# Designing a nanobody against heterocyst ferredoxin

The target, heterocyst ferredoxin from Nostoc sp.: ASYQVRLINKKQDIDTTIEIDEETTILDGAEENGIELPFSCHSGSCSSCVGKVVEGEVDQSDQIFLDDEQMGKGFALLCVTYPRSNCTIKTHQEPYLA

The starting binder, a nanobody: EVQLLESGGGEVQPGGSLRLSCAASGFTFSDYVMSWYRQAPGKQREWVSTIFTDGDTYYAESVKGRFTISRDNAKNTLYLQMSSLRAEDTAVYYCATLEYDRDTGTIRAAKYWGQGTLVTVKP

In silico complex, binder last:
């Protein structure tokens, strides 16, 4: 199944909705649609690709960088995050991990 | 046990204002992202607004500029200040919190909900 994923970030002038298959990461889906998002490792072991879940359901079971507190605040590593419903994701969130 | 209890709904004229409250218990409220959703009769549930633990807020386009989400962590209470209400805002409003499932790695916004509070904007 494919889902409508809204990517937003006011500073980056991003507010666009793209269709991403449930087996495609949000980072890969954004790249396939011409939206450049930050990344480094592609493996869920660093924080360069981090975003925040605003609405909807995602799966990031392969991530190994974020702790439970960060995930409870809504942070997701978009390079290993898959959509599981229509969702809204705030991008470029690495500076806010603290 | 997570419990969310909405209040503050009622009938209001177009252009009026209401403030909804959501009392939370059974979890450490200050650690969780909180959201408001609404469901009009015969329609699917619609996201309204989200407030993050750092105070960052987001709104559905249909309510932006009219609704303000806020939280009081000392009182374990979430609020939605609604102004400039329209007939299309008539719905049962639900507060919700996200779930992080450690075993599956899933984040699900709006996993836990209250029973809702009805807002009716008279035609």
């Amino acid at each position: 199944a494919s889902y409508q994923v809204r990517l937003i970030n006011k500073k980056q002038d991003i507010d666009t909705t793209i269709e991403i298959d449930e087996e495609t990461t949000i980072l890969d889906g954004a790249e396939e649609n011409g939206i450049e998002l930050p990344f480094s490792c592609h493996s869920g072991s660093c924080s360069s690709c981090v975003g925040k879940v605003v609405e909807g359901e995602v799966d990031q079971s392969d991530q190994i960088f974020l702790d439970d507190e960060q995930m409870g605040k809504g942070f997701a590593l978009l390079c290993v995050t898959y959509p599981r419903s229509n969702c809204t994701i705030k991008t470029h969130q690495e500076p806010y991990l603290a | 046990e997570v419990q969310l209890l909405e209040s503050g709904g009622g009938e209001v004229q177009p252009g009026g204002s209401l403030r909804l409250s959501c009392a939370a218990s059974g979890f450490t409220f200050s650690d969780y992202v909180m959201s408001w959703y609404r469901q009009a009769p015969g329609k699917q549930r619609e996201w309204v607004s989200t407030i993050f633990t750092d105070g960052d807020t987001y709104y559905a386009e249909s309510v932006k500029g009219r609704f303000t989400i806020s939280r009081d962590n000392a009182k374990n209470t979430l609020y939605l200040q609604m102004s400039s209400l329209r007939a299309e805002d008539t719905a049962v409003y639900y507060c919700a919190t996200l779930e992080y499932d450690r075993d599956t790695g899933t984040i699900r916004a709006a996993k836990y909900w209250g029973q809702g509070t009805l807002v009716t904007v008279k035609p």

The site spans the target's strand and loop residues from Lys52 to Ser61, a helical patch from Asp68 to Lys73, and neighbours including Ile8, Gly74 and Lys90. The binder meets it mainly with two binding loops, CDR2 and CDR3, and part of its framework. Numbering is sequential along each chain and follows no antibody scheme.

Nothing here is measured: every structure and every effect on binding is a model's prediction. Each mutant is compared with the parent sequence, the best design up to that point.

## CDR3 and CDR2 along the target's strands

Problem. Which is predicted to bind more tightly, the parent sequence or a mutant with Phe52Leu in CDR2 and Gly105Arg and Ile107Gly in CDR3?

Solution. Neither; they look equivalent, and the parent stays. In the parent, Phe52 rests against target Lys52 and Val54, and Ile107 against target Val53 and Gly74. The backbones of binder Gly105 and Ile107 hydrogen-bond to those of target Gln60 and Val58, respectively. Glycine at 107 removes a hydrophobic side chain, but the mutant cannot be placed reliably, so contacts do not explain the tie.

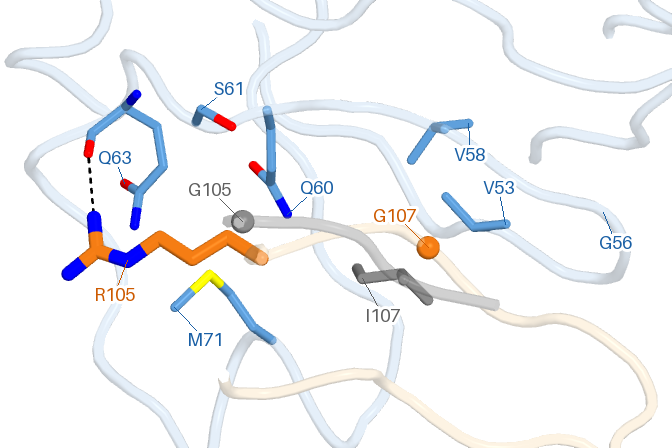
Ile107Gly and Gly105Arg are shown with old side chains in gray, new ones in orange, and target residues, including Val53, Val58 and Gln60, in blue. Dashes in these pictures mark polar contacts in a single prediction; the discussion ignores those that don't recur across predictions.

Problem. Are Leu98Gly, Ile107Leu and Lys111Tyr, all in CDR3, bad news for predicted binding?

Solution. Yes, and they are dropped. The parent's Leu98 lies against target Gly72 and Gly74, its Ile107 also reaches Gly74, and its Lys111 has no stable partner. The mutant's pose is uncertain. Glycine at 98 may leave a gap and loosen the loop, though its effect is not isolated.

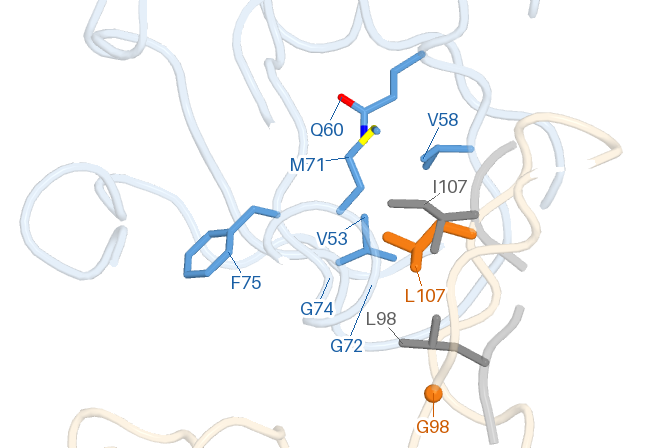
Ile107Leu and Leu98Gly are shown with target Val53, Val58, Gly72 and Gly74.

Problem. Do Asp56Tyr in CDR2 and Tyr100Leu and Ile107Trp in CDR3 push the expected affinity up or down?

Solution. Down, so the parent stands. Its Asp56 forms a salt bridge with target Lys90, and its Tyr100 leans on target Met71. No dependable pose emerges for the mutant. Tyrosine cannot keep the salt bridge, leucine offers less surface, and tryptophan may be too large beside target Val53; any of these could contribute.

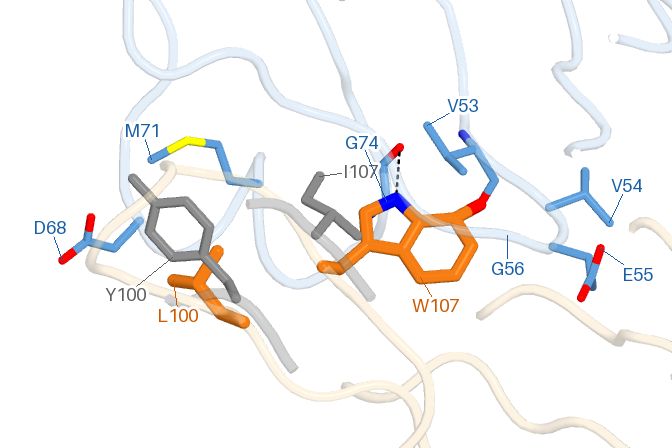
Ile107Trp and Tyr100Leu are shown with target Val53, Met71 and Gly74.

Problem. Is predicted binding lost with Ile107Leu alone?

Solution. No, it is preserved, though a tie leaves the parent in place. Leucine, similar in size and equally nonpolar, keeps the contacts with target Val53 and Gly74 and the backbone bond to Val58. Binder Tyr37 and Ala109 lose contact with target Glu55 at no evident net cost.

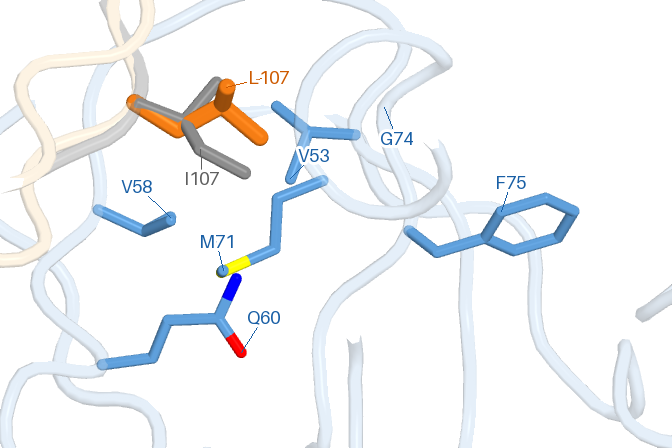
Ile107Leu is shown with target Val53, Val58 and Gly74.

## CDR2 around target Val54

Problem. Compare the parent sequence with a mutant carrying Thr50Ile and Asp56Gln in CDR2, plus Ile107Leu: which is modelled to bind more tightly?

Solution. The parent, which is kept. Its Thr50 sits against target Val54, while the mutant's placement is unresolved. Because Ile107Leu is neutral alone, suspicion falls on the added bulk at 50 or the loss of the charge that pairs with target Lys90.

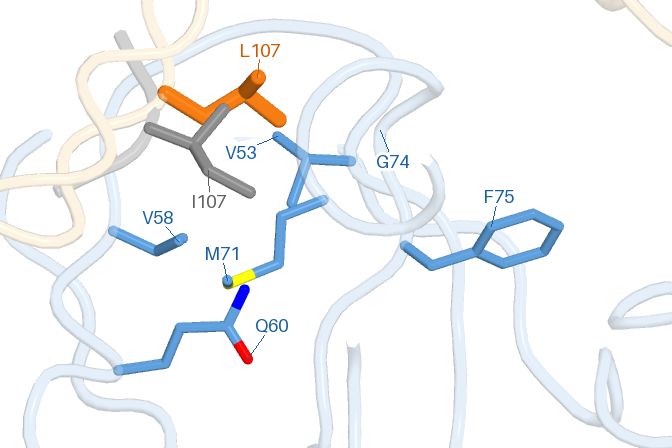
Ile107Leu is shown among target Val53, Val58, Met71 and Gly74.

Problem. Is Thr50Tyr on its own bad news for computed binding?

Solution. Yes, and it is set aside. A large aromatic ring replaces the small side chain next to target Val54. Crowding is a plausible cause, although there is no trustworthy mutant pose to confirm it.

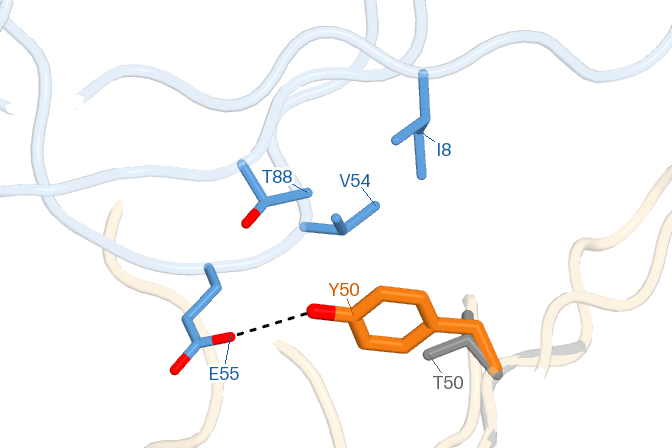
Thr50Tyr is shown with target Ile8, Val54 and Glu55, the old binder laid onto the new pose.

Problem. Which way do the CDR2 substitutions Thr50Gln, Phe52Leu and Asp54Trp move predicted affinity?

Solution. Down, and the parent remains. Its Thr50 and Phe52 both cover target Val54, whereas its Asp54 makes no lasting contact. Reshaping that cover may spoil the fit, but the new contacts are uncertain and no single substitution can be blamed.

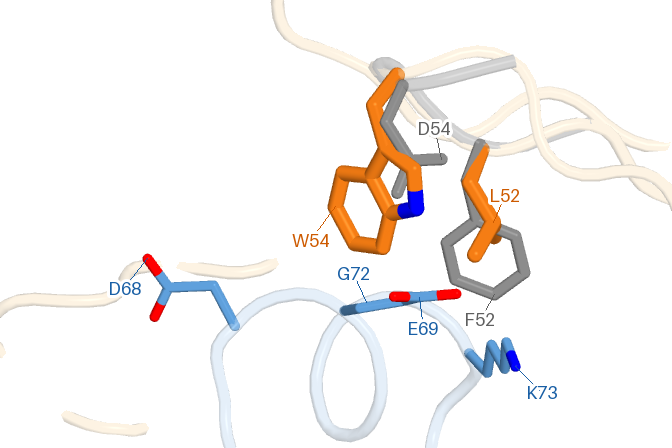
Phe52Leu and Asp54Trp are shown with target Asp68, Glu69, Gly72 and Lys73, the old binder laid onto the new pose.

## The loops between the target's strands and helix

Problem. Is modelled binding lost with Asp31Asn in CDR1 and Thr106Ile and Ile107Leu in CDR3?

Solution. No, it is gained, and this mutant becomes the parent sequence. Binder Asp31 only grazes target Lys73; Asn31 also grazes target Glu69, where an uncharged side chain may be more welcome. Binder Thr106 meets target Glu57, while Ile106 meets target Asp59. Leu107 keeps the isoleucine's contacts and adds packing against target Val58, and binder Ala109 settles against target Gly56. Since Ile107Leu alone is neutral, the gain probably needs at least one of its companions.

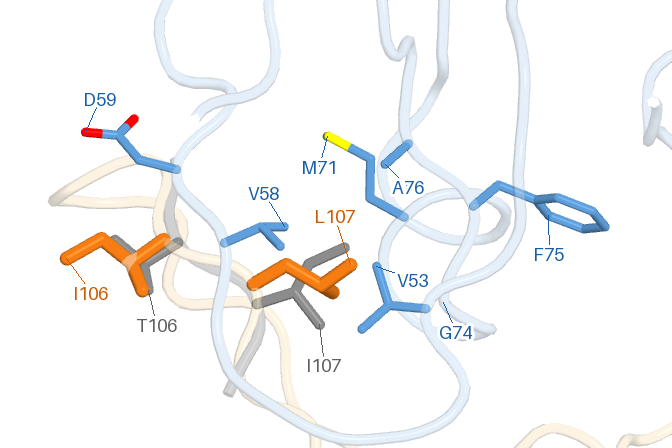
Ile107Leu and Thr106Ile are shown with target Val53, Val58, Asp59 and Gly74.

Problem. Which is expected to bind more tightly, the CDR3 mutant Arg102Ser or the parent sequence?

Solution. Neither, so the arginine stays. Serine gives up the salt bridge to target Asp68 and only brushes that residue. Binder Ala109 loses its contact with target Glu55 and its backbone bond to Gly56, while binder Phe52 gains target Lys73. The salt bridge may be worth little, or the changes may offset each other.

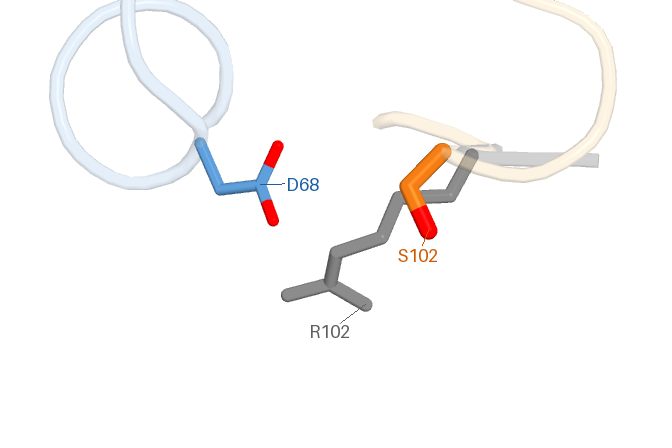
Arg102Ser is shown with target Asp68.

Problem. Is Val33Glu in CDR1, together with Leu107Met and Ala109Asn in CDR3, bad news for predicted binding?

Solution. Yes, and the parent is retained. The binder adopts a different pose, with position 33 trading contact with target Lys73 for a salt bridge to target Lys52. Met107 meets target Val54 in place of Val53, Val58 and Gly74, and the binder's Asn109 has no steady partner. The backbone bonds to target Val58 and Gly56 disappear, a loss that may outweigh the new charge pair.

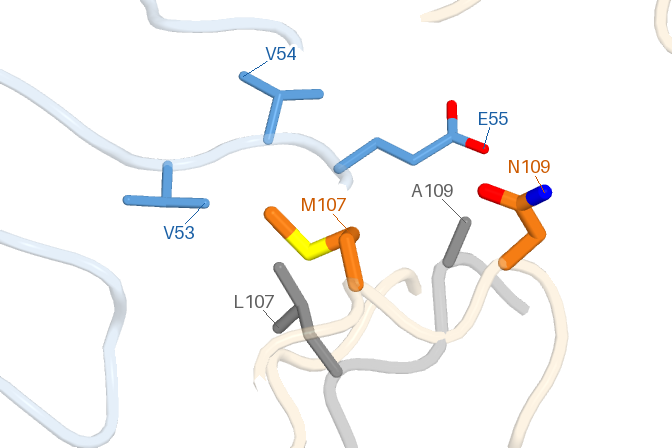
Leu107Met and Ala109Asn are shown with target Val53, Val54 and Glu55, the old binder laid onto the new pose.

Problem. Do Tyr32Leu in CDR1, Phe52Glu in CDR2 and Ala109Leu in CDR3 raise or lower computed affinity?

Solution. They lower it sharply and are discarded. In the parent, Tyr32 skims target Gly72, Phe52 covers target Lys52 and Val54, and Ala109 lies along target Glu55 and Gly56. The mutant has no reliable placement. Burying a charge against valine would be costly, but either leucine could also contribute.

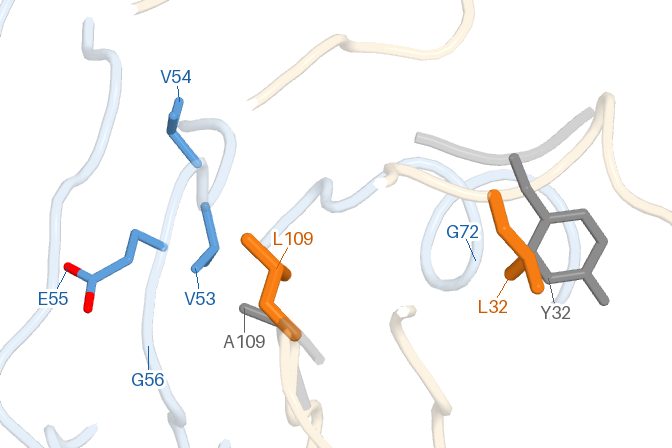
Ala109Leu and Tyr32Leu are shown with target Val53, Glu55, Gly56 and Gly72.

Problem. Does predicted binding decline with Leu98Asn, Ala109Ile and Lys111Tyr in CDR3?

Solution. No, it improves, and all three join the parent sequence. Binder Asn98 exchanges leucine's contact with target Gly74 for a hydrogen bond to the backbone of Gly72. Binder Ile109 keeps the backbone bond to target Gly56 and spreads over Val53, Val54 and Glu55, plausibly burying nonpolar surface that alanine cannot reach. Tyr111, like the lysine before it, has no steady target contact.

Elsewhere, binder Tyr37 gains a hydrogen bond to target Glu55, binder Phe52 reaches target Val53, and binder Asp56 gains a salt bridge to target Lys52. The credit belongs to the substitutions as a group.

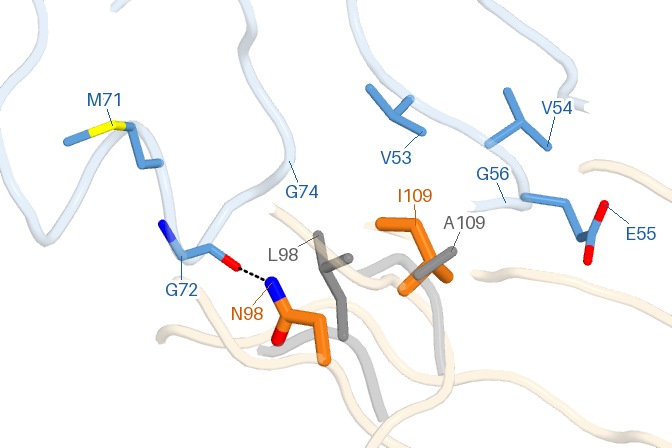
Ala109Ile and Leu98Asn are shown with target Val53, Val54, Glu55, Gly56 and Gly72.

Problem. Compare the CDR3 mutant Glu99Asn with the parent sequence: which has the tighter predicted binding?

Solution. The mutant, which becomes the parent. Neither side chain holds a steady contact with the target, so contacts do not explain the gain. Removing a negative charge may ease repulsion from this acidic site, but that is conjecture.

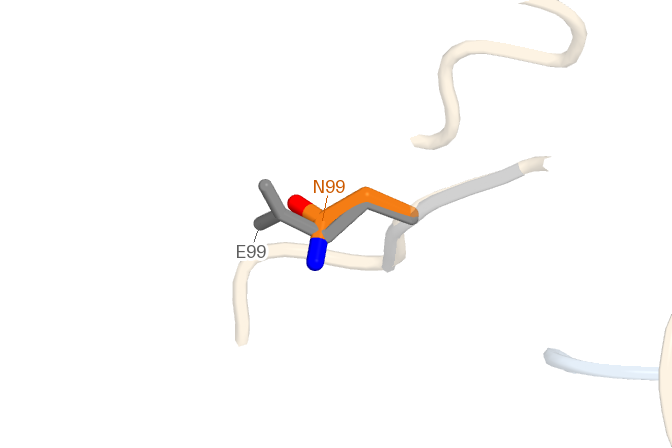
Glu99Asn is shown with no target residue close enough to be drawn.

Problem. Is Arg102Asn bad news for expected binding?

Solution. No, neither good nor bad, and the parent is unchanged. The salt bridge gives way to light contact with target Asp68 and Met71. Binder Asn98 gains packing against target Gly72, and binder Tyr100 against target Gln60, while binder Glu61 nears the like-charged target Asp15. Together with Arg102Ser, this suggests that the bridge is dispensable.

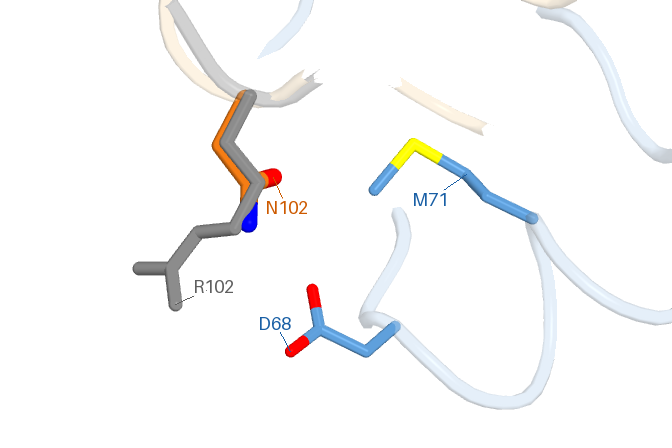
Arg102Asn is shown with target Asp68 and Met71.

## The patch at target Val53 and Val54

Problem. In this parent sequence, does Thr50Tyr push predicted affinity up or down?

Solution. Far down, so threonine is kept. Here binder Thr50 both touches target Val54 and hydrogen-bonds to its backbone. The mutant's pose is undetermined, but tyrosine's hydroxyl probably lies too far out to replace that bond. Losses in two backgrounds suggest that there is little room for the ring.

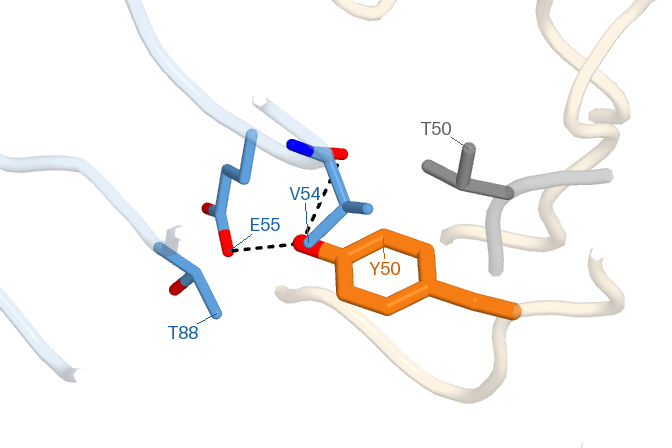
Thr50Tyr is shown with target Val54, Glu55 and Thr88.

Problem. Is computed binding lost with Asn31Tyr, Phe52Asp and Leu107Tyr, one in each binding loop?

Solution. Yes, it falls steeply, and the parent stays. Its Asn31 only skirts the target's helix, but its Phe52 covers target Lys52, Val53 and Val54, and its Leu107 nestles among target Val53, Val58 and Gly74. The mutant cannot be positioned with confidence. An acid at 52 and a bulky ring at 107 may suit these valines poorly, though neither is tested alone.

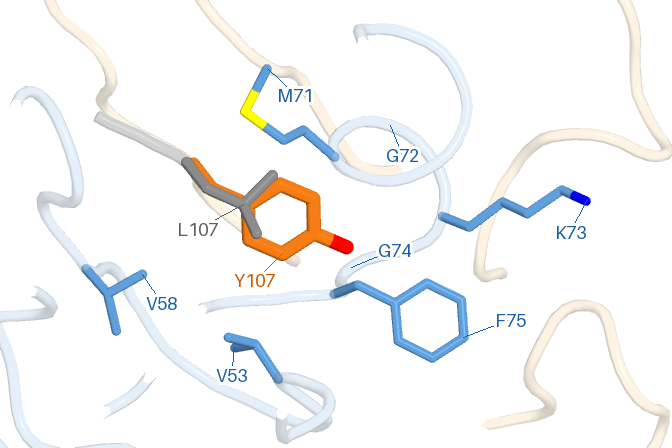
Leu107Tyr is shown with target Val53, Val58 and Gly74.

## The whole interface

The best design overall: EVQLLESGGGEVQPGGSLRLSCAASGFTFSNYVMSWYRQAPGKQREWVSTIFTDGDTYYAESVKGRFTISRDNAKNTLYLQMSSLRAEDTAVYYCATNNYDRDTGILRIAYYWGQGTLVTVKP

It carries Asp31Asn, Leu98Asn, Glu99Asn, Thr106Ile, Ile107Leu, Ala109Ile and Lys111Tyr. It is predicted to bind far better than the starting binder, with moderate confidence in the modelled interface.

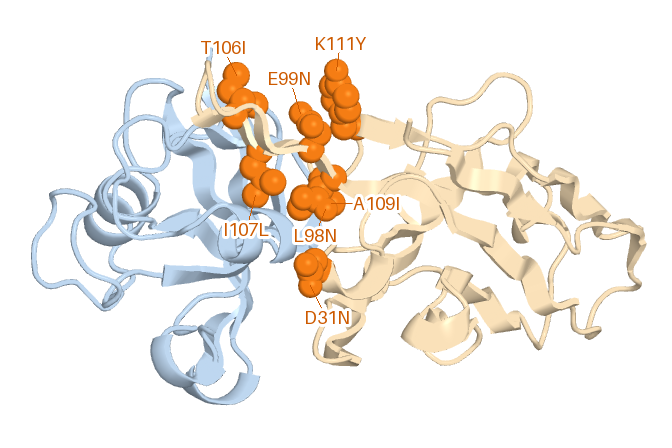
The final complex is shown with the target in pale blue, the binder in pale orange, and side chains that differ from the start as orange spheres.

The predictions favor a CDR3 whose backbone at 105, 107 and 109 pairs with target Gln60, Val58 and Gly56. They also favor hydrophobic cover for the target's valines: leucine or isoleucine at 107, isoleucine at 109 and phenylalanine at 52, with a small threonine at 50.

Around that core, the favored design places binder Asp56 by target Lys52 and Lys90, binder Asn98 by the backbone of target Gly72, and framework Tyr37 and Trp47 against target Glu55. Asparagine is preferred to glutamate at binder position 99, the only gain traced to a single substitution, while position 102 tolerates smaller polar residues.

The clearest thing to avoid is tyrosine at 50. On the weaker evidence of combined substitutions, the predictions also disfavor acids at 52, large aromatics at 107, glycine at 98 and loss of the negative charge at 56.